# Designing a minibinder against a Nitrobacter HIT family protein

An arginine stands out from a helix of the target, a HIT family protein from an unclassified Nitrobacter, offering both a positive charge and a long stem to rest against. An 85-residue minibinder faces this site with its third helix. All structures and outcomes here come from computer prediction, not laboratory measurement.

Target: MSEAWSLHPQLDNDAVGIGDLPLSRLLLSKDANYPWLILVPRRAGAVEIIDLDHDDRASLMTEIGEVCEALKDVTGCDKLNVAALGNQVPQLHVHIIARRNGDAAWPRPVWGAAPALEYDAAELEAFMGAIRRRTGFG

Starting binder: GIKELIEGSKNLLKETRKMLIEAKDKKALKKFEKIEKIFLKAIEENKNDEKKLKKIFKGAQLLYDTTAFNVLWKQREKKRKKKKQ

Predicted complex (target, then binder):
Amino acid sequence: MSEAWSLHPQLDNDAVGIGDLPLSRLLLSKDANYPWLILVPRRAGAVEIIDLDHDDRASLMTEIGEVCEALKDVTGCDKLNVAALGNQVPQLHVHIIARRNGDAAWPRPVWGAAPALEYDAAELEAFMGAIRRRTGFG
Amino acid sequence: GIKELIEGSKNLLKETRKMLIEAKDKKALKKFEKIEKIFLKAIEENKNDEKKLKKIFKGAQLLYDTTAFNVLWKQREKKRKKKKQ
Repeated sequence: MSEAWSLHPQLDNDAVGIGDLPLSRLLLSKDANYPWLILVPRRAGAVEIIDLDHDDRASLMTEIGEVCEALKDVTGCDKLNVAALGNQVPQLHVHIIARRNGDAAWPRPVWGAAPALEYDAAELEAFMGAIRRRTGFG
Repeated sequence: GIKELIEGSKNLLKETRKMLIEAKDKKALKKFEKIEKIFLKAIEENKNDEKKLKKIFKGAQLLYDTTAFNVLWKQREKKRKKKKQ
């Protein structure tokens, strides 16, 4: 009997679903200050990376790499930030954020740096389309 | 079919060029012109190969979406930096 996995309500509220990779759901943060993707492994009860078994940890790292490549190719960013911070939302999730010199938080981490901005609908559609195509969602 | 894939790919390239001209981004337009030549050559070389034309069409779609995002992102960043003052 498989354990039911569901996306944490706060992640569901703060992000838009892009698609499912073999292990993780890929999300886009609604904060338009940064091109900001989130991977959420679909494993019930996972809070920390060490809650994943060996094969799932390897799968997660592969997915992080693929998403990093897609994000860098689409945005041409100066730097990627990859972080698994979960003090507010304990469900295991990995942030992958495109950073540019002079962005709203540079050189600091993005947390608490600026009020969130909304995506323009056209910008959101173009970005999600580009990421989906680059990661193979079709 | 083949005809629709060729026409669709060429239209995406045309619309991508239009966006860059309207954005007045001469550097991005120069880069695009090199990529455009590659796409047009690939279309001609594969004009009877539907599988390859589908791949070319998907590439043109990616190019269009990537360009649209970056044009819009740059415009919003200019507004953000001005408003911060």

Each round is compared with the parent, the best design so far. Replacements are always in the binder, and the residues they contact are the target's.

## Along the binding helix

Problem: What follows from L to I at position 62 and W to F at position 73? L62 rests on A130, R133 and R134, and W73 on P35 and R100.

Solution: The variant greatly underperforms in silico, with no reliable binding pose. Both side chains stay hydrophobic, so altered shape may be responsible.

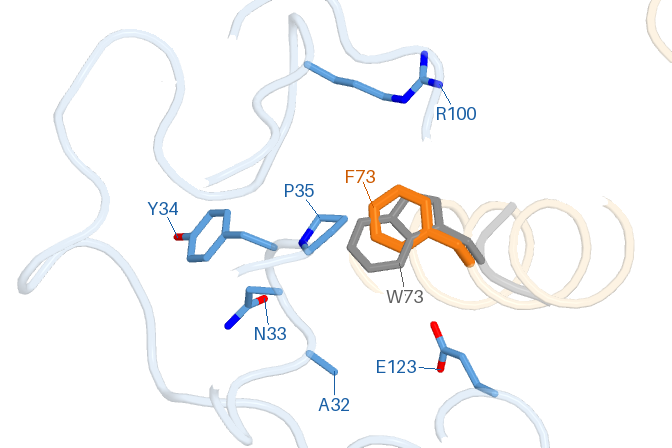
W to F at position 73 near the target's P35 and R100, with the old side chain gray, the new orange and target residues blue. Dashes in these pictures mark polar contacts in a single prediction; the text counts only contacts that most of the models share.

Problem: How do L to N at position 72 and R to V at position 80 fare? L72 lies against A122 and E123; R80 touches A104 and hydrogen-bonds to the G102 backbone.

Solution: They fall far short of the parent in silico, and no dependable complex emerges. Asparagine offers less nonpolar surface and valine less reach; either could matter.

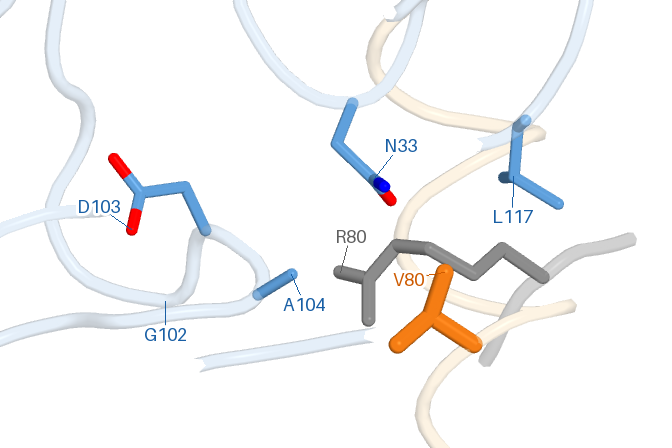
R to V at position 80, with the target's G102 and A104.

Problem: What about F to G at position 69 and E to Q at position 77? F69 sits against E123, A126 and F127, while E77 grazes N33.

Solution: This pair underperforms badly in silico, leaving the pose uncertain. Glycine removes a central ring and tends to loosen helices, making it the likelier cause.

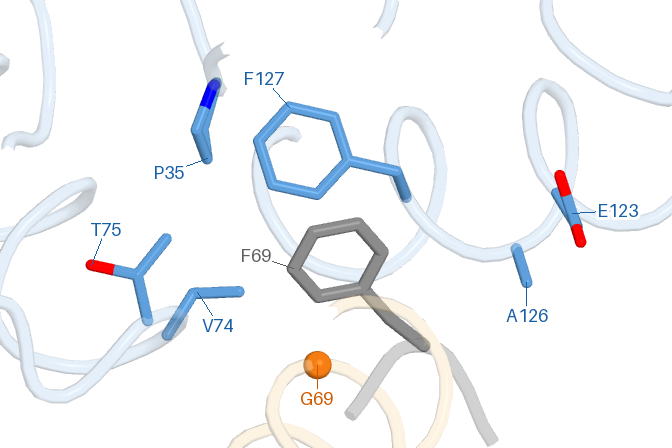
F to G at position 69, with the target's E123, A126 and F127.

Problem: What comes of Q to I at position 61 and R to M at position 80? Q61 touches and hydrogen-bonds to R133; R80 reaches G102 and A104.

Solution: The variant matches the parent in silico and is not kept. I61 leans on R133, M80 finds L117 and the binder's W73 gains Y119, perhaps offsetting lost polar contacts, including the salt bridge from binder D65 to R133.

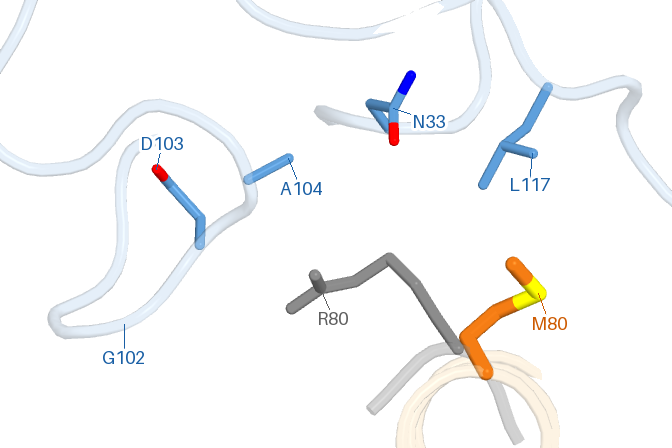
R to M at position 80, with the target's G102, A104 and L117.

## The middle of the interface

Problem: What happens with L to V at position 62 and F to Y at position 69? L62 covers A130, R133 and R134; F69 meets E123, A126 and F127.

Solution: In silico, the design underperforms heavily and has no trustworthy pose. Valine may be too short, or tyrosine's hydroxyl may not fit.

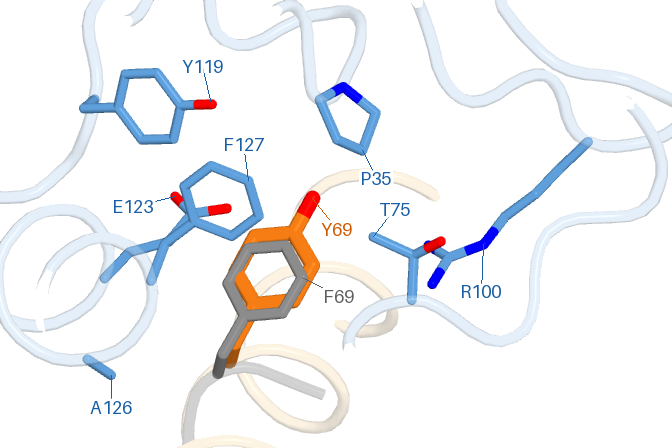
F to Y at position 69, with the target's E123, A126 and F127.

Problem: And D to A at position 65 with N to E at position 70? D65 touches G129 and A130 and pairs with R133; N70 hydrogen-bonds to R100 and the V74 backbone.

Solution: The result underperforms by a wide margin in silico, without a convincing pose. Alanine offers little contact, and glutamate cannot donate a hydrogen bond to a backbone carbonyl, so both are suspects.

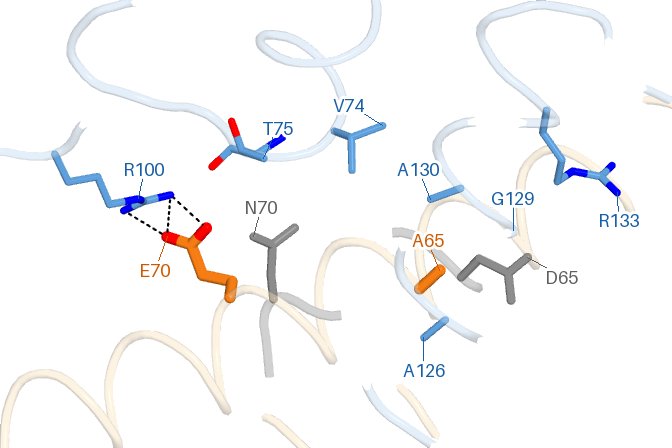
D to A at position 65 and N to E at position 70, with the target's V74, R100 and R133.

## Around the target's arginines

Problem: How do D to Y at position 65 and K to R at position 78 compare? D65 lies over G129 and A130, salt-bridged to R133; K78 has no lasting contact.

Solution: The variant outperforms in silico and becomes the parent. Y65 covers G129, A130 and R133, although binder Q61 loses its hold on R133. A broad ring plausibly suits this patch of small residues. R78 still has no stable contact, but its contribution is not isolated.

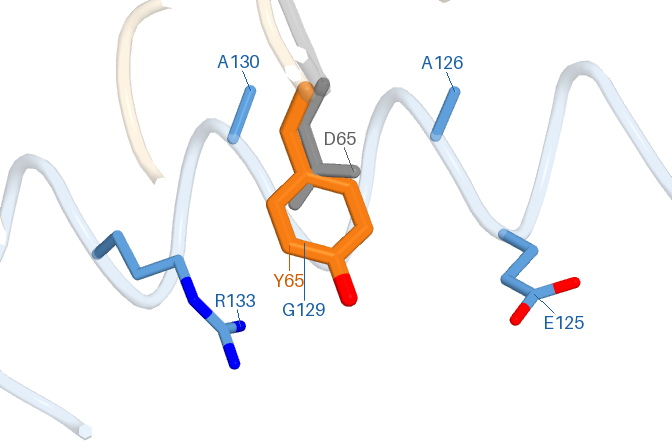
D to Y at position 65, with the target's G129, A130 and R133.

Problem: What follows from Q to E at position 61 and W to R at position 73? Q61 now only brushes R133, and W73 rests on R100.

Solution: This design outperforms the parent in silico, and both replacements carry forward. E61 lies against R133 and forms a salt bridge, and binder F69 gains V74. The charge pair may help, though neither replacement is tested alone. R73 sits near the like-charged R100, which does not explain a gain.

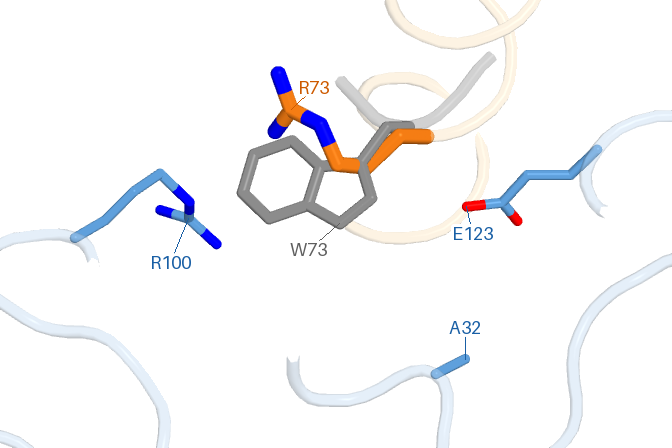
W to R at position 73, with the target's A32, R100 and E123.

## E123 and the target helix beyond it

Problem: What about L to Q at position 62 and R to N at position 76? L62 contacts A130, R133 and R134; R76 lies against E123, salt-bridges to it and hydrogen-bonds to the A32 backbone.

Solution: The two designs are about level in silico, so the parent stays. Q62 retains R133 and R134, while N76 touches D120 and hydrogen-bonds to E123. Binder R73 leaves R100 for P35 and the A32 and N33 backbones, possibly compensating.

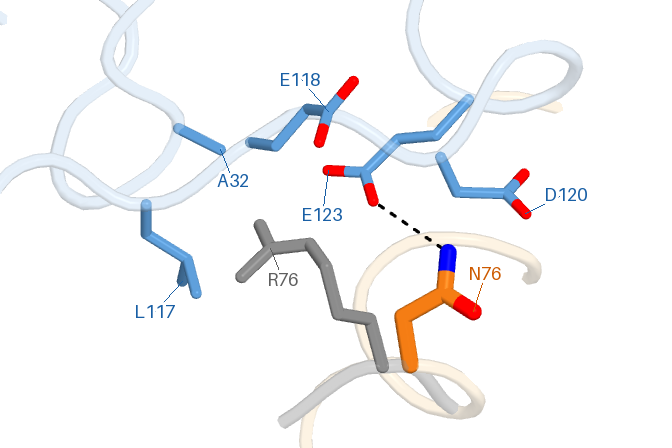
R to N at position 76, with the target's A32, D120 and E123.

Problem: How do F to V at position 69 and R to Y at position 76 fare? F69 contacts V74, E123, A126 and F127; R76 holds A32 and E123.

Solution: They underperform severely in silico, giving no credible pose. Valine probably leaves a gap, and tyrosine cannot form the salt bridge.

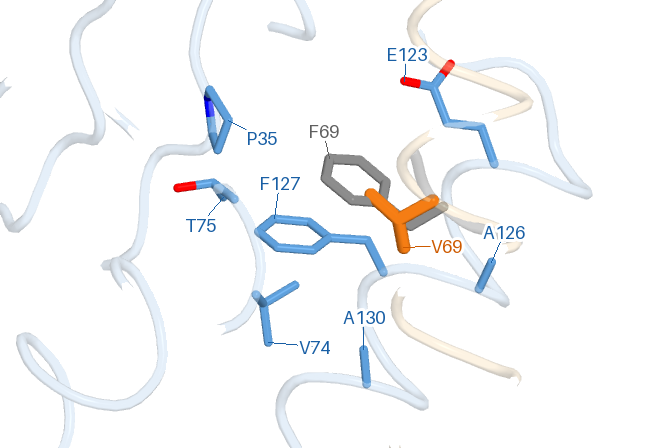
F to V at position 69, laid onto the parent's pose, with the target's V74, A126 and F127.

Problem: What comes of L to M at position 62 and Y to H at position 65? L62 touches A130, R133 and R134; Y65 spans A126, G129, A130 and R133.

Solution: The variant trails the parent by far in silico. M62 keeps only R134 and the smaller H65 loses A126, suggesting poorer coverage of the target helix.

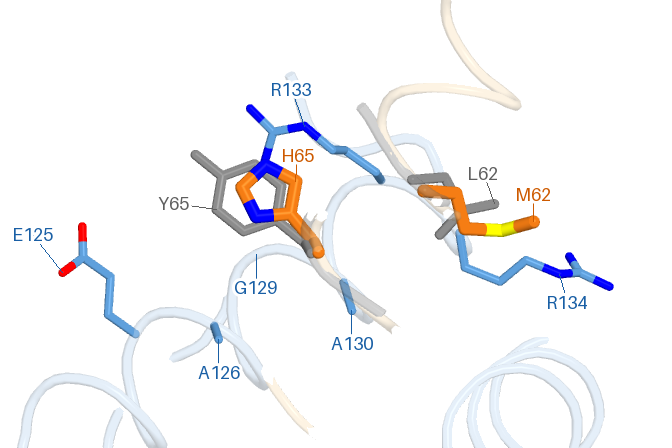
L to M at position 62 and Y to H at position 65, with the target's A126, A130, R133 and R134.

Problem: And R to V at position 76 with R to Q at position 80? R76 engages A32 and E123, and R80 now rests on L117.

Solution: This pair underperforms in silico. V76 hardly reaches E123, or Q80 L117, so both may be too short. Binder R73 takes over A32 and the E123 salt bridge, apparently without making up the loss.

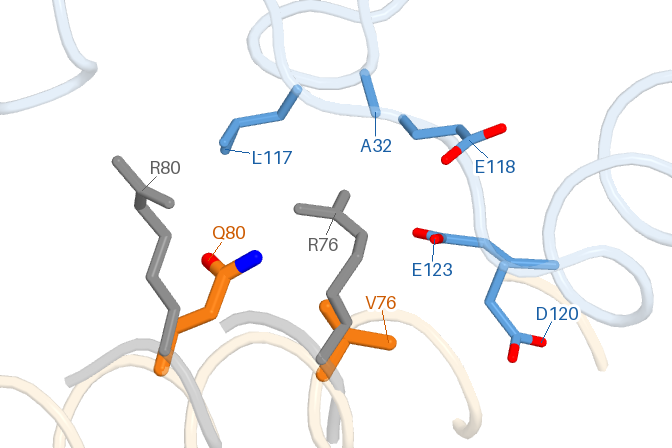
R to V at position 76 and R to Q at position 80, with the target's A32, L117 and E123.

## The flanks of the site

Problem: What happens with L to E at position 62 and N to I at position 70? L62 meets A130, R133 and R134; N70 hydrogen-bonds to the V74 backbone.

Solution: In silico, the variant underperforms. E62 keeps both arginines without a salt bridge, and I70 merely skims V74 and T75. Since Q62 also gives up A130 in a design that holds level, the missing hydrogen bond or the new charge seems likelier to matter.

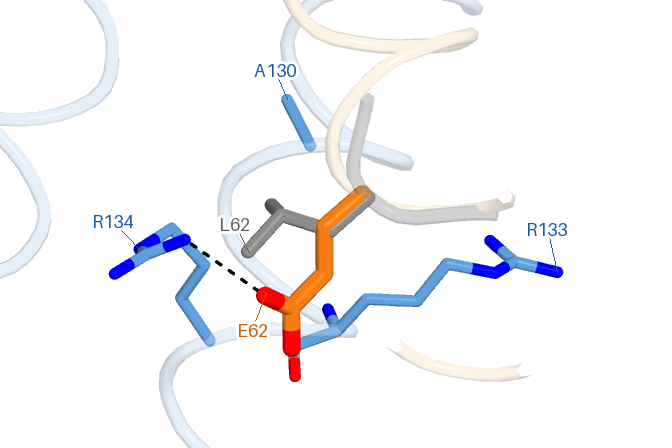
L to E at position 62, with the target's A130, R133 and R134.

Problem: How do A to G at position 68 and R to K at position 76 compare? A68 grazes A126; R76 bonds to A32 and E123.

Solution: The design underperforms its parent in silico. K76 keeps the salt bridge but trades A32 for the E118 backbone. Binder R73 shifts to A32, N33 and P35, and F69 loses V74. G68 still grazes A126 but may weaken the helix.

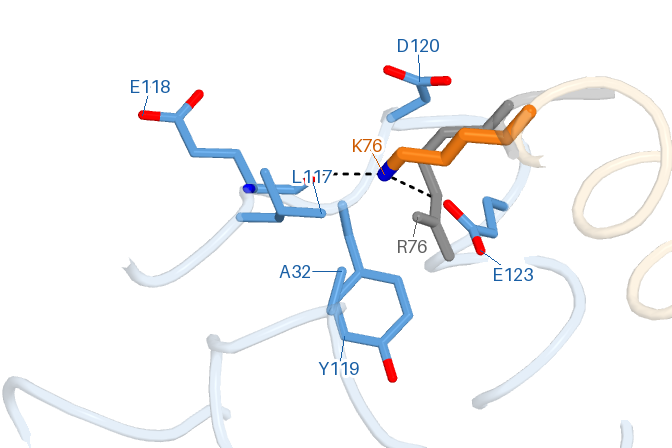
R to K at position 76, with the target's A32, E118 and E123.

Problem: What about N to H at position 70 and L to V at position 72? N70 bonds to the V74 backbone; L72 lies on A122 and E123.

Solution: These replacements underperform in silico. H70 keeps the hydrogen bond and adds T75, while V72 keeps both partners and adds D120. The contacts leave the decline unexplained.

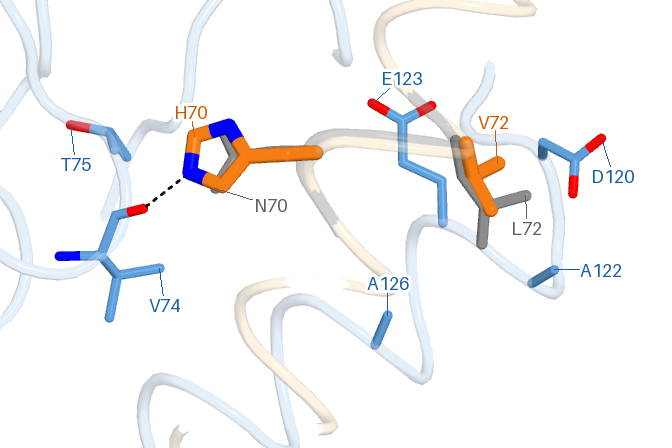
N to H at position 70 and L to V at position 72, with the target's V74, T75, A122 and E123.

Problem: What follows from E to R at position 61 and R to K at position 76? E61 pairs with R133, and R76 holds A32 and E123.

Solution: The variant underperforms sharply in silico. K76 again bonds to E118 and E123, and binder R73 reaches N33, P35 and E123. R61 puts positive charge against R133, and repulsion may explain why this falls further than the other K76 variant.

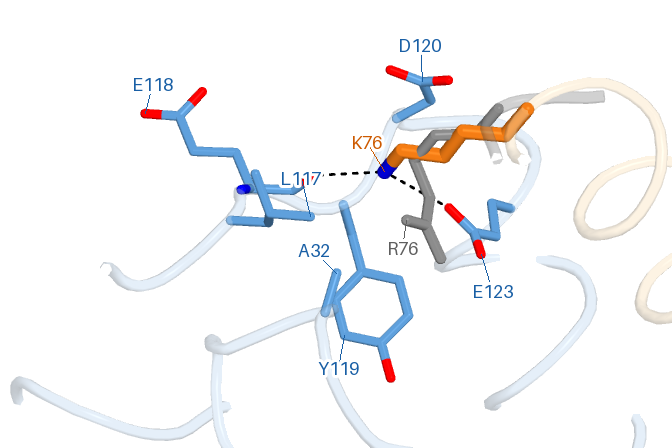
R to K at position 76, with the target's A32, E118 and E123.

## What the target wants

The best design carries E61, Y65, R73 and R78. It far outperforms the start in silico, with a confidently predicted interface.

Best binder: GIKELIEGSKNLLKETRKMLIEAKDKKALKKFEKIEKIFLKAIEENKNDEKKLKKIFKGAELLYYTTAFNVLRKQRERKRKKKKQ

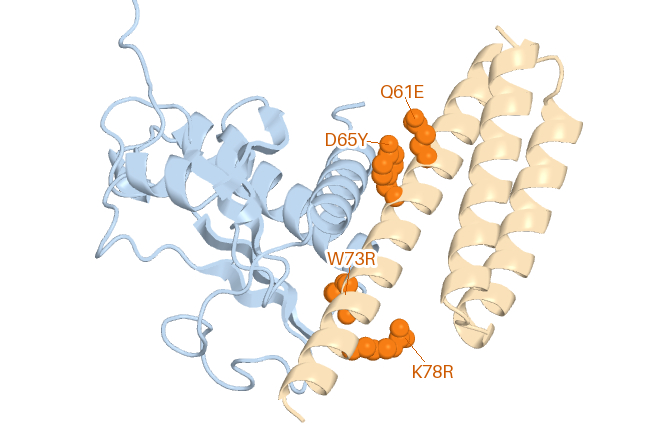
The whole final complex, with the target pale blue, the binder pale orange and side chains that differ from the start as orange spheres.

Because replacements come in pairs, single-position preferences remain inferences. The predictions favor an acid at binder position 61 facing the target's R133, leucine at 62 and a broad aromatic ring at 65 over G129 and A130. In the middle, they favor T66 and F69 against the target's V74, with F69 also reaching A126 and F127, N70 bonding to the V74 backbone, and L72 on A122. Farther along, they favor arginine at 76 for the target's E123 and A32, and a long side chain at 80 for L117. Asparagine at 76 and glutamine at 62 are tolerated together, and the benefit of R73 and R78 is unclear.

The predictions argue against positive charge beside R133, glycine in the binding helix, replacing F69 or N70, and short branched side chains at 62, 72, 76 or 80.